# Side-chain changes in an antibody Fv designed against Prp

Prp is a cysteine protease of Bacillota that processes a ribosomal protein. The site considered here comprises one face of a helix, a neighboring strand and the loop that follows it. Leucines give it a nonpolar center, bordered by polar and charged residues.

Target sequence: MIKVSVSYRGSSILHLSITGHAMSAKRGQDLVCASVSSIATGALNALDRMVSKACDLTLVKGEDALIEIKVLENGNHDVQIILQTVLAQLETIENQYSKYIHIAKQEV

Starting Fv: VH: QVQLVQSGAEVKKPGASVKVSCKASGYTFTSGAINWVRQAPGQGLEWMGDIRVDKGYTQYDKKFQGRVTMTRDTSISTAYMELSRLRSDDTAVYYCARRLESKKFPTGADVWGQGTTVTVSS VL: DIQMTQSPSFLSASVGDRVTITCRASQGILRVLAWYQQKPEKAPKRLIYAADKLESGVPSRFSGSGSGTEFTLTISSLQPEDFATYYCQQYILEPYTFGQGTKLEIK

Computed backbone of the complex, before any changes:
């Protein structure tokens, strides 16, 4: 199961992480894993290209696959637009494939 | 000293198979992956696939899917690449190369074997 | 698959010149790019990883820069031993593709 963890304060996302998306997985859940991996990699590319150094980014491959976005510049509008867009895309996938992906949100 | 030592040159006929070995020393063999990369005469580098040594998980370029098998033997710190149904355009130097696991971002291949020349001719 | 395109494919330069080689990815790869040097009949040697991090033991005249889709390898003052073929490689998504190579020759 793909697990998405979102930490926020008010309406601002401070941290987003994705695990269980195993970039090499090819079975039963291939469509969901491929979709989440594309969204997540796109998010990393957008943050790196458009708001360089505003976030601390992590990409770990293999069986312990992890994508992690930690916000460094609190109050950066562009960071929040990108992260809220990514979250909306992941929620769209969760609505259709809730057996394969779960989004947990917590206030910090 | 980290080192990858490959098996010697091979001459094969079309339709045969070749198995190249890559013996690792000087580091914990299970701590990373072994890439296999080939280079045809006068051509560039071509990634074929890799094997994550700890669990034996493999990824292959589609071009080689069905013809390539990558394995390892952790008891002798050796990785293997086997290519079957050889064609003349498989003539190349075959390299193994180490990639270490990272907790932040993926890394490229940092240590390379000396290469193994495989010649496929009738 | 992510296509890596190097420019130029061939470069003729003199000792002491400043040389720049570019690499373009067909999609964003963050900074997940390495540069390799290969001399004739030798294995490639990694020079740069993570786009801009110099490998231990590589002379400081080598530097890398870039992120996303455009990357450069720069040699600030070319030395006789730098005449070789240079390759970029992305390693963000399988297959981990290489650029076609840039052959750097003495003028």
């Amino acid at each position: 199961m793909i697990k998405v963890s979102v930490s926020y304060r008010g309406s601002s996302i401070l941290h987003l992480s994705i695990t269980g998306h195993a970039m090499s997985a090819k079975r039963g859940q291939d469509l969901v894993c491929a979709s989440v991996s594309s969204i997540a990699t796109g998010a990393l590319n957008a943050l790196d290209r458009m708001v360089s150094k505003a976030c601390d980014l992590t990409l770990v491959k293999g069986e312990d696959a992890l994508i992690e976005i930690k916000v460094l510049e609190n109050g950066n509008h562009d960071v929040q637009i990108i992260l809220q867009t990514v979250l909306a895309q992941l929620e769209t996938i969760e609505n259709q494939y809730s057996k394969y992906i779960h989004i947990a949100k917590q206030e910090v | 000293q980290v080192q990858l030592v490959q098996s010697g040159a091979e001459v094969k006929k079309p339709g045969a198979s070749v198995k190249v070995s890559c013996k690792a020393s000087g580091y914990t063999f299970t701590s990373g992956a072994i890439n296999w990369v080939r280079q045809a005469p006068g051509q560039g580098l071509e990634w074929m696939g890799d094997i994550r040594v700890d669990k034996g998980y493999t990824q292959y370029d589609k071009k080689f899917q069905g013809r390539v098998t990558m394995t390892r033997d952790t008891s002798i710190s050796t990785a293997y690449m086997e290519l079957s149904r050889l064609r003349s355009d498989d003539t190349a130097v075959y390299y193994c190369a180490r990639r270490l696991e990272s907790k932040k971002f993926p890394t490229g291949a940092d240590v390379w074997g000396q290469g193994t020349t495989v010649t496929v001719s009738s | 698959d992510i296509q890596m395109t190097q420019s130029p494919s061939f470069l003729s330069a003199s000792v002491g010149d400043r040389v720049t080689i570019t690499c373009r990815a067909s999609q964003g790869i963050l900074r997940v790019l390495a540069w390799y040097q290969q001399k004739p009949e030798k294995a490639p040697k990694r020079l740069i990883y993570a786009a801009d991090k110099l490998e231990s033991g590589v002379p400081s005249r080598f530097s890398g820069s870039g992120s996303g889709t455009e990357f450069t390898l720069t040699i600030s003052s070319l030395q006789p031993e730098d005449f070789a073929t240079y390759y970029c490689q992305q390693y963000i998504l399988e297959p981990y593709t290489f650029g076609q190579g840039t052959k750097l020759e003495i003028k």

Residues are numbered sequentially along each chain, rather than by an antibody convention. Nothing here has been assayed: all structures and effects on binding are computed predictions.

In the starting complex, heavy-chain CDR-H3 lies along target strand residues D56 to L59, and CDR-H2 meets the target loop at G62 and E63. Light-chain CDR-L1 faces the target helix at L44, N45 and D48, while CDR-L3 reaches target L59 and K61. Each trial makes a change in the parent, the best design so far, and is judged against it.

## The helix face and the strand

Trial 1 is light-chain L30K, in CDR-L1. Under this change, the interface is predicted to become far weaker. The parent's leucine rests against target L44 and D48, whereas the lysine variant cannot be placed reliably on the target. Lysine could in principle pair with D48, but nonpolar contact seems to matter more here. The leucine stays.

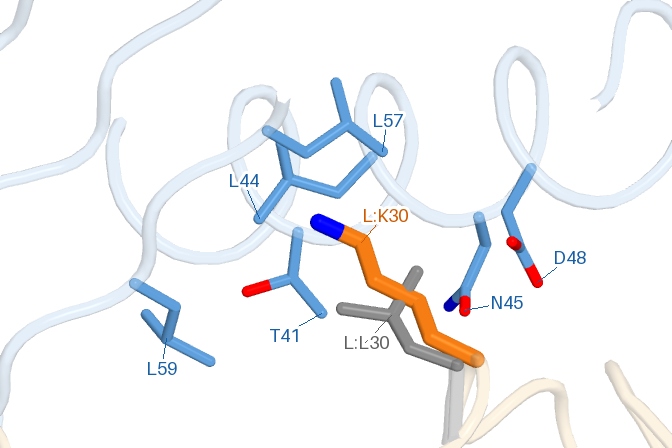
Light-chain L30K laid onto the parent's pose, with the old side chain gray, the new one orange, and target residues, including L44, N45 and D48, blue. Here and below, any dashes link polar atoms that lie close in one sampled model; the text follows the consensus of the predictions, so the two can differ.

Trial 2 is heavy-chain F105Y, in CDR-H3. Modeling suggests that it greatly loosens binding relative to the parent. Phenylalanine lies against target L57 and L59; with tyrosine, no dependable binding arrangement emerges. The added hydroxyl may be costly to bury among leucines, and phenylalanine is retained.

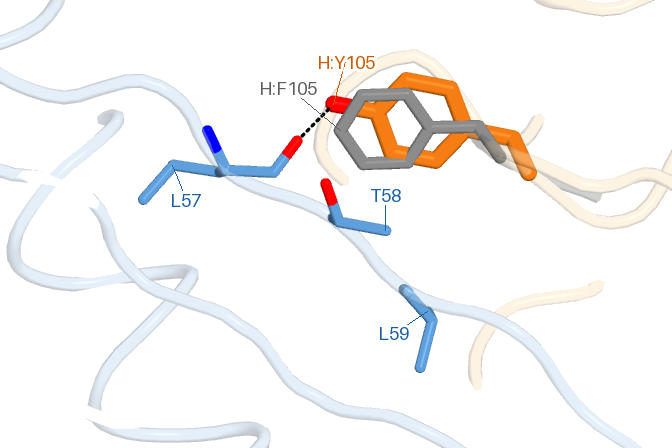
Heavy-chain F105Y beside target L57, T58 and L59.

## The acidic loop

Trial 3 is heavy-chain Y57T, in CDR-H2. This variant is expected to bind about as well as the parent. The tyrosine has no consistent target contact, while threonine forms a hydrogen bond to target E63. Elsewhere, heavy-chain D54 no longer sits near the like charge of E63, and heavy-chain K104 loses its packing against target T58. These gains and losses may cancel, and the change is not kept.

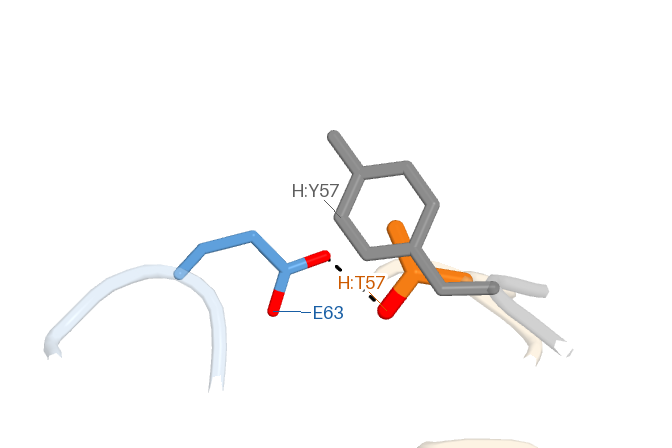
Heavy-chain Y57T with target E63.

## Hydrogen bonds along the helix and strand

Trial 4 sets light-chain G28H, in CDR-L1, against the parent: the variant is predicted to bind far more weakly. The glycine backbone hydrogen-bonds to target N45, but with histidine the position of the Fv becomes uncertain. The loop may need either the small size of glycine or its unusual backbone freedom. Glycine remains.

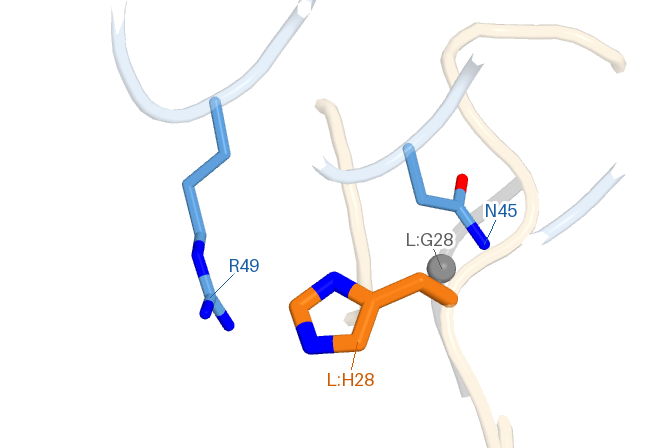
Light-chain G28H near target N45 and R49.

Trial 5 introduces heavy-chain K104V into CDR-H3, and the computed affinity is severely compromised. Lysine forms a salt bridge with target D56, lies against and hydrogen-bonds to T58, and shares a backbone hydrogen bond with L59. The valine variant yields no trustworthy complex. Although valine suits strands, it is short and uncharged, so loss of the polar side-chain contacts is a likely cause. Lysine is kept.

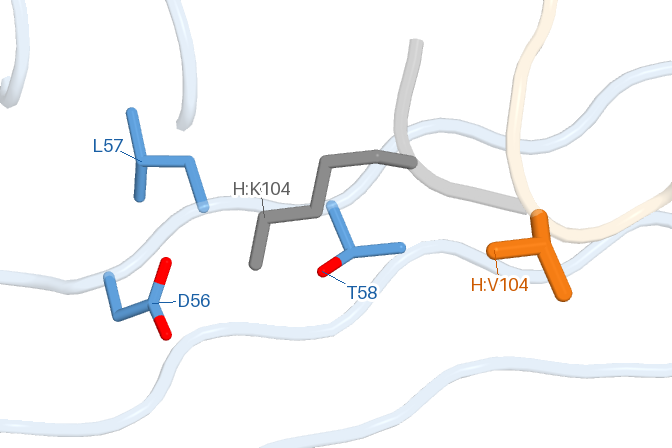
Heavy-chain K104V laid onto the parent's pose, with target D56, L57 and T58.

## The CDR-H3 loop

Trial 6 is heavy-chain F105H. Under this change, the modeled interface becomes much weaker. The phenylalanine contacts with target L57 and L59 give way to a complex whose geometry is uncertain. Histidine is smaller than phenylalanine and tyrosine is larger, yet both are more polar, which suggests that this patch prefers a fully nonpolar ring. The parent stands.

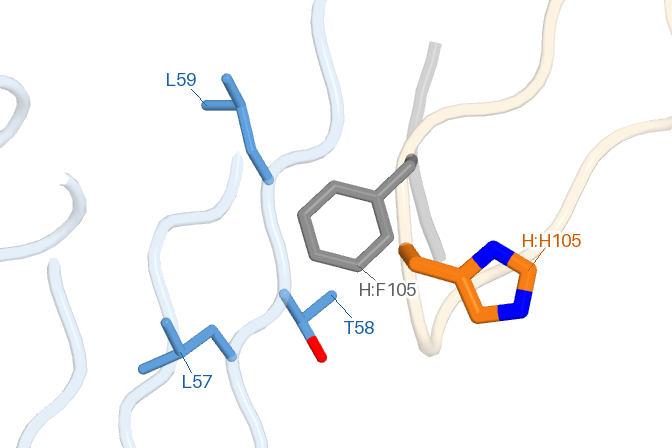
Heavy-chain F105H beside target L57, T58 and L59.

Trial 7 is heavy-chain R99E, near the start of CDR-H3. The modeled complex suggests that it tightens binding. Neither residue makes a lasting contact with the target, so direct contacts do not explain the gain. The close approach of heavy-chain D54 to target E63 disappears, but that also occurs with heavy-chain Y57T, without net benefit. The R99E variant becomes the parent.

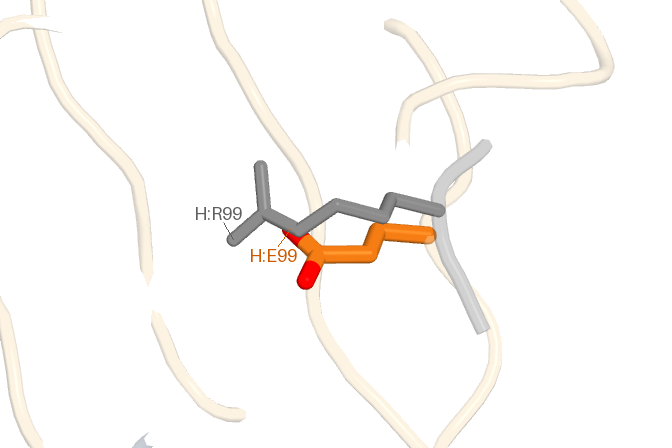
Heavy-chain R99E, with no target residue close enough to be drawn.

## The center of the site and the adjoining loop

Trial 8 is light-chain I92F, in CDR-L3. This variant is predicted to bind far better. Like isoleucine, phenylalanine contacts target L59 and makes a backbone hydrogen bond to K61, but it also reaches T41 on the helix. Neighboring light-chain L93 gives up its own contact with T41. The larger ring probably fills the space between helix and strand more completely, and I92F is carried forward.

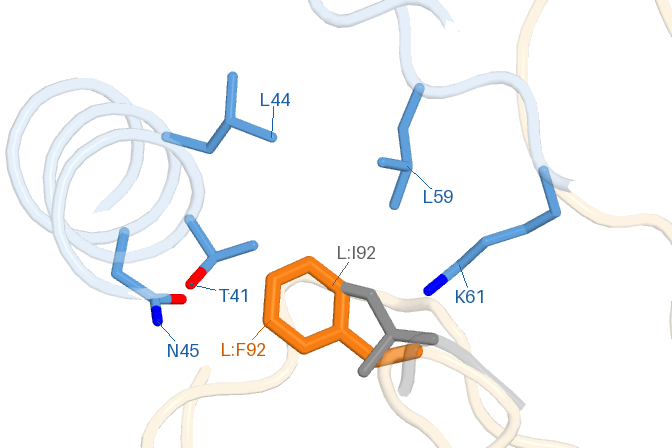
Light-chain I92F among target T41, L44, N45, L59 and K61.

Trial 9 compares heavy-chain K55S, in CDR-H2, with the new parent: the two are expected to bind about the same. In this parent the lysine leans on target E63, which serine only grazes. That contact apparently contributes little, and the parent is unchanged.

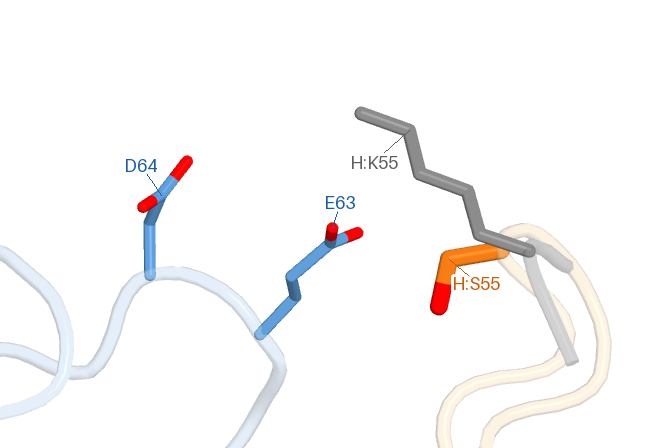
Heavy-chain K55S near target E63 and D64.

Trial 10 introduces light-chain F92S, and the predicted affinity falls sharply. Serine preserves the backbone hydrogen bond to target K61 but loses the packing against T41 and L59. Serine, isoleucine and phenylalanine all make that bond, so their ranking most likely reflects how much nonpolar surface each buries. Phenylalanine stays.

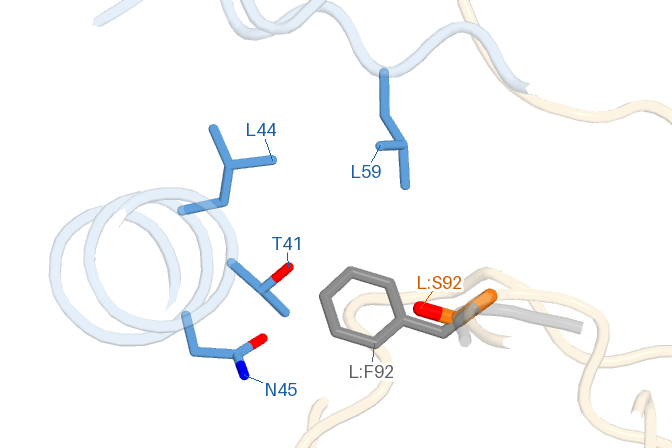
Light-chain F92S with target T41, L44, N45 and L59.

## The CDR-L1 loop

Trial 11 is light-chain I29F. With this change, the interface is expected to become far weaker. Both residues only brush target N45, and light-chain L30 even gains a backbone hydrogen bond to it, so the contacts do not account for the loss. This position often points into the antibody, where a bulky ring might distort the loop. The change is dropped.

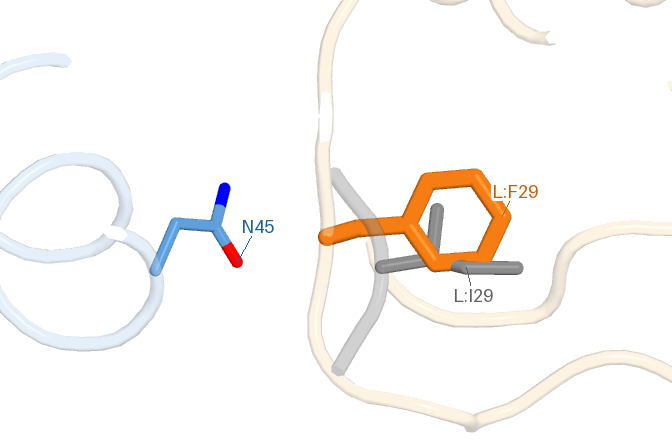
Light-chain I29F beside target N45.

Trial 12 is light-chain I29T. The modeled complex suggests that binding is essentially unchanged. Threonine, like isoleucine, makes only marginal contact with target N45. Light-chain F92 gains contact with target N45 and light-chain L93 with target T41, to no net advantage. The position seems to tolerate a small branched residue better than a large ring. Isoleucine is retained.

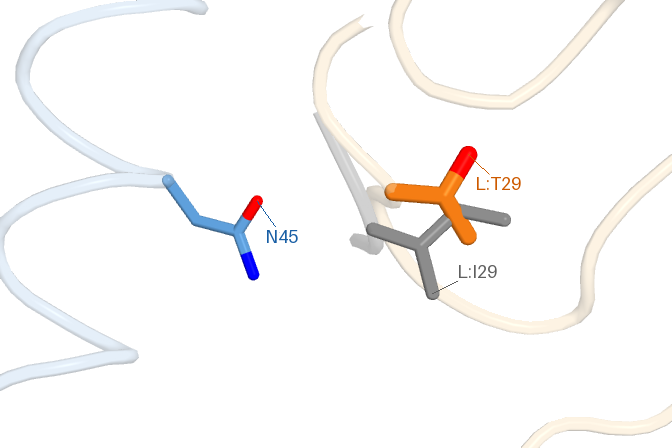
Light-chain I29T beside target N45.

Trial 13 is light-chain L30Y. This variant is computed to bind worse. Leucine in the parent covers target L44, N45 and D48. Tyrosine keeps D48, reaches L57 and makes a backbone hydrogen bond to N45, but leaves L44. Farther away, heavy-chain K104 gains packing against target T58, while heavy-chain Y57 loses contact with target G62 and light-chain E94 loses its salt bridge to target K61. The ring may shift the whole Fv. Leucine, which appears to fit the helix better than either tyrosine or lysine, stays.

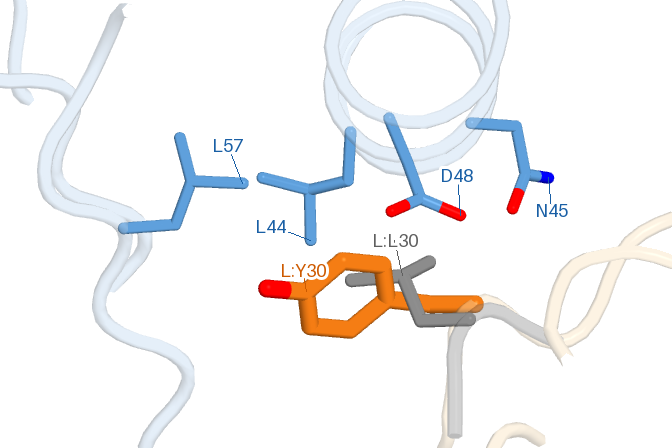
Light-chain L30Y with target L44, N45, D48 and L57.

Trial 14 sets light-chain V32L against the parent: the variant is predicted to bind tighter. Valine has no regular target contact, whereas the longer leucine just reaches target L59. It may extend the nonpolar center, although so light a contact is at best a partial explanation. This variant becomes the parent.

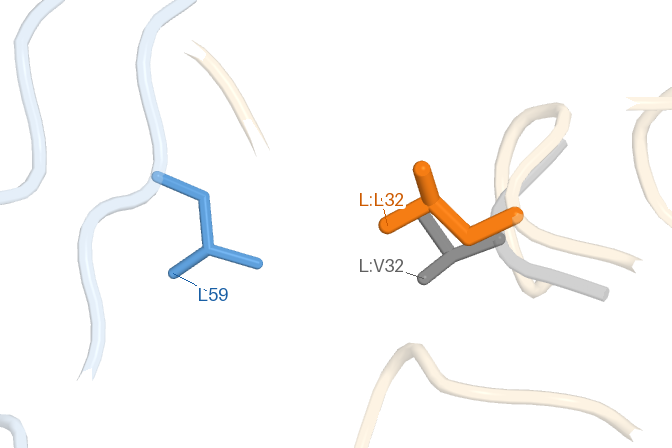
Light-chain V32L near target L59.

## The CDR-H2 edge

Trial 15 introduces heavy-chain K55S into this parent, and the predicted affinity is about conserved. Here lysine forms a salt bridge with target D64, while serine merely skims E63. Salt bridges at an interface rim compete with water, which may explain why this one is dispensable. The change is not adopted.

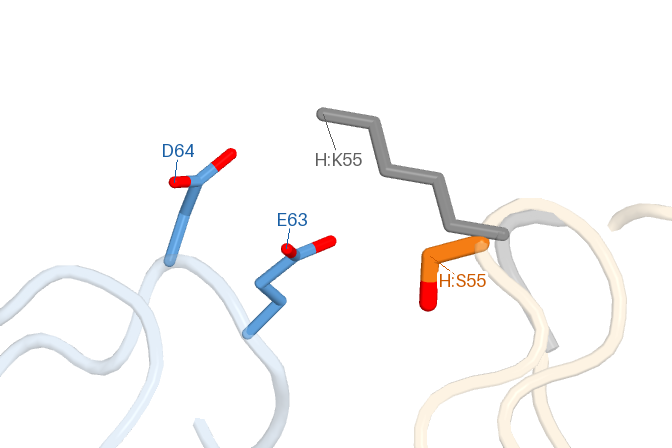
Heavy-chain K55S with target E63 and D64.

## The interface as a whole

The best design of the series combines heavy-chain R99E with light-chain V32L/I92F, and its predicted binding is far better than that of the starting Fv.

Final Fv: VH: QVQLVQSGAEVKKPGASVKVSCKASGYTFTSGAINWVRQAPGQGLEWMGDIRVDKGYTQYDKKFQGRVTMTRDTSISTAYMELSRLRSDDTAVYYCARELESKKFPTGADVWGQGTTVTVSS VL: DIQMTQSPSFLSASVGDRVTITCRASQGILRLLAWYQQKPEKAPKRLIYAADKLESGVPSRFSGSGSGTEFTLTISSLQPEDFATYYCQQYFLEPYTFGQGTKLEIK

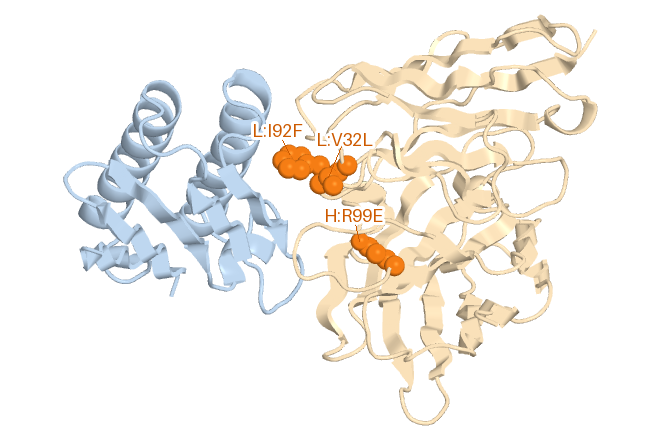
The final complex, with the target pale blue, the Fv pale orange, and side chains that differ from the start as orange spheres.

The predictions favor a binder that covers target L44, L57 and L59 with well-fitted nonpolar side chains: phenylalanine at heavy-chain 105 and light-chain 92, and leucine at light-chain 30 and 32. Around this center, they favor lysine at heavy-chain 104, facing target D56 and T58, and glycine at light-chain 28, beside target N45. Glutamate is preferred to arginine at heavy-chain 99, for reasons the contacts leave open. Heavy-chain R52 and P106 and light-chain E94 also contact the target, but their contributions are untested.

Heavy-chain 55 and 57, near the acidic loop, accept small polar residues with little predicted effect. The changes to avoid are those that put polar groups into the nonpolar center, remove the lysine along the strand, or place a bulky ring at light-chain 28 or 29.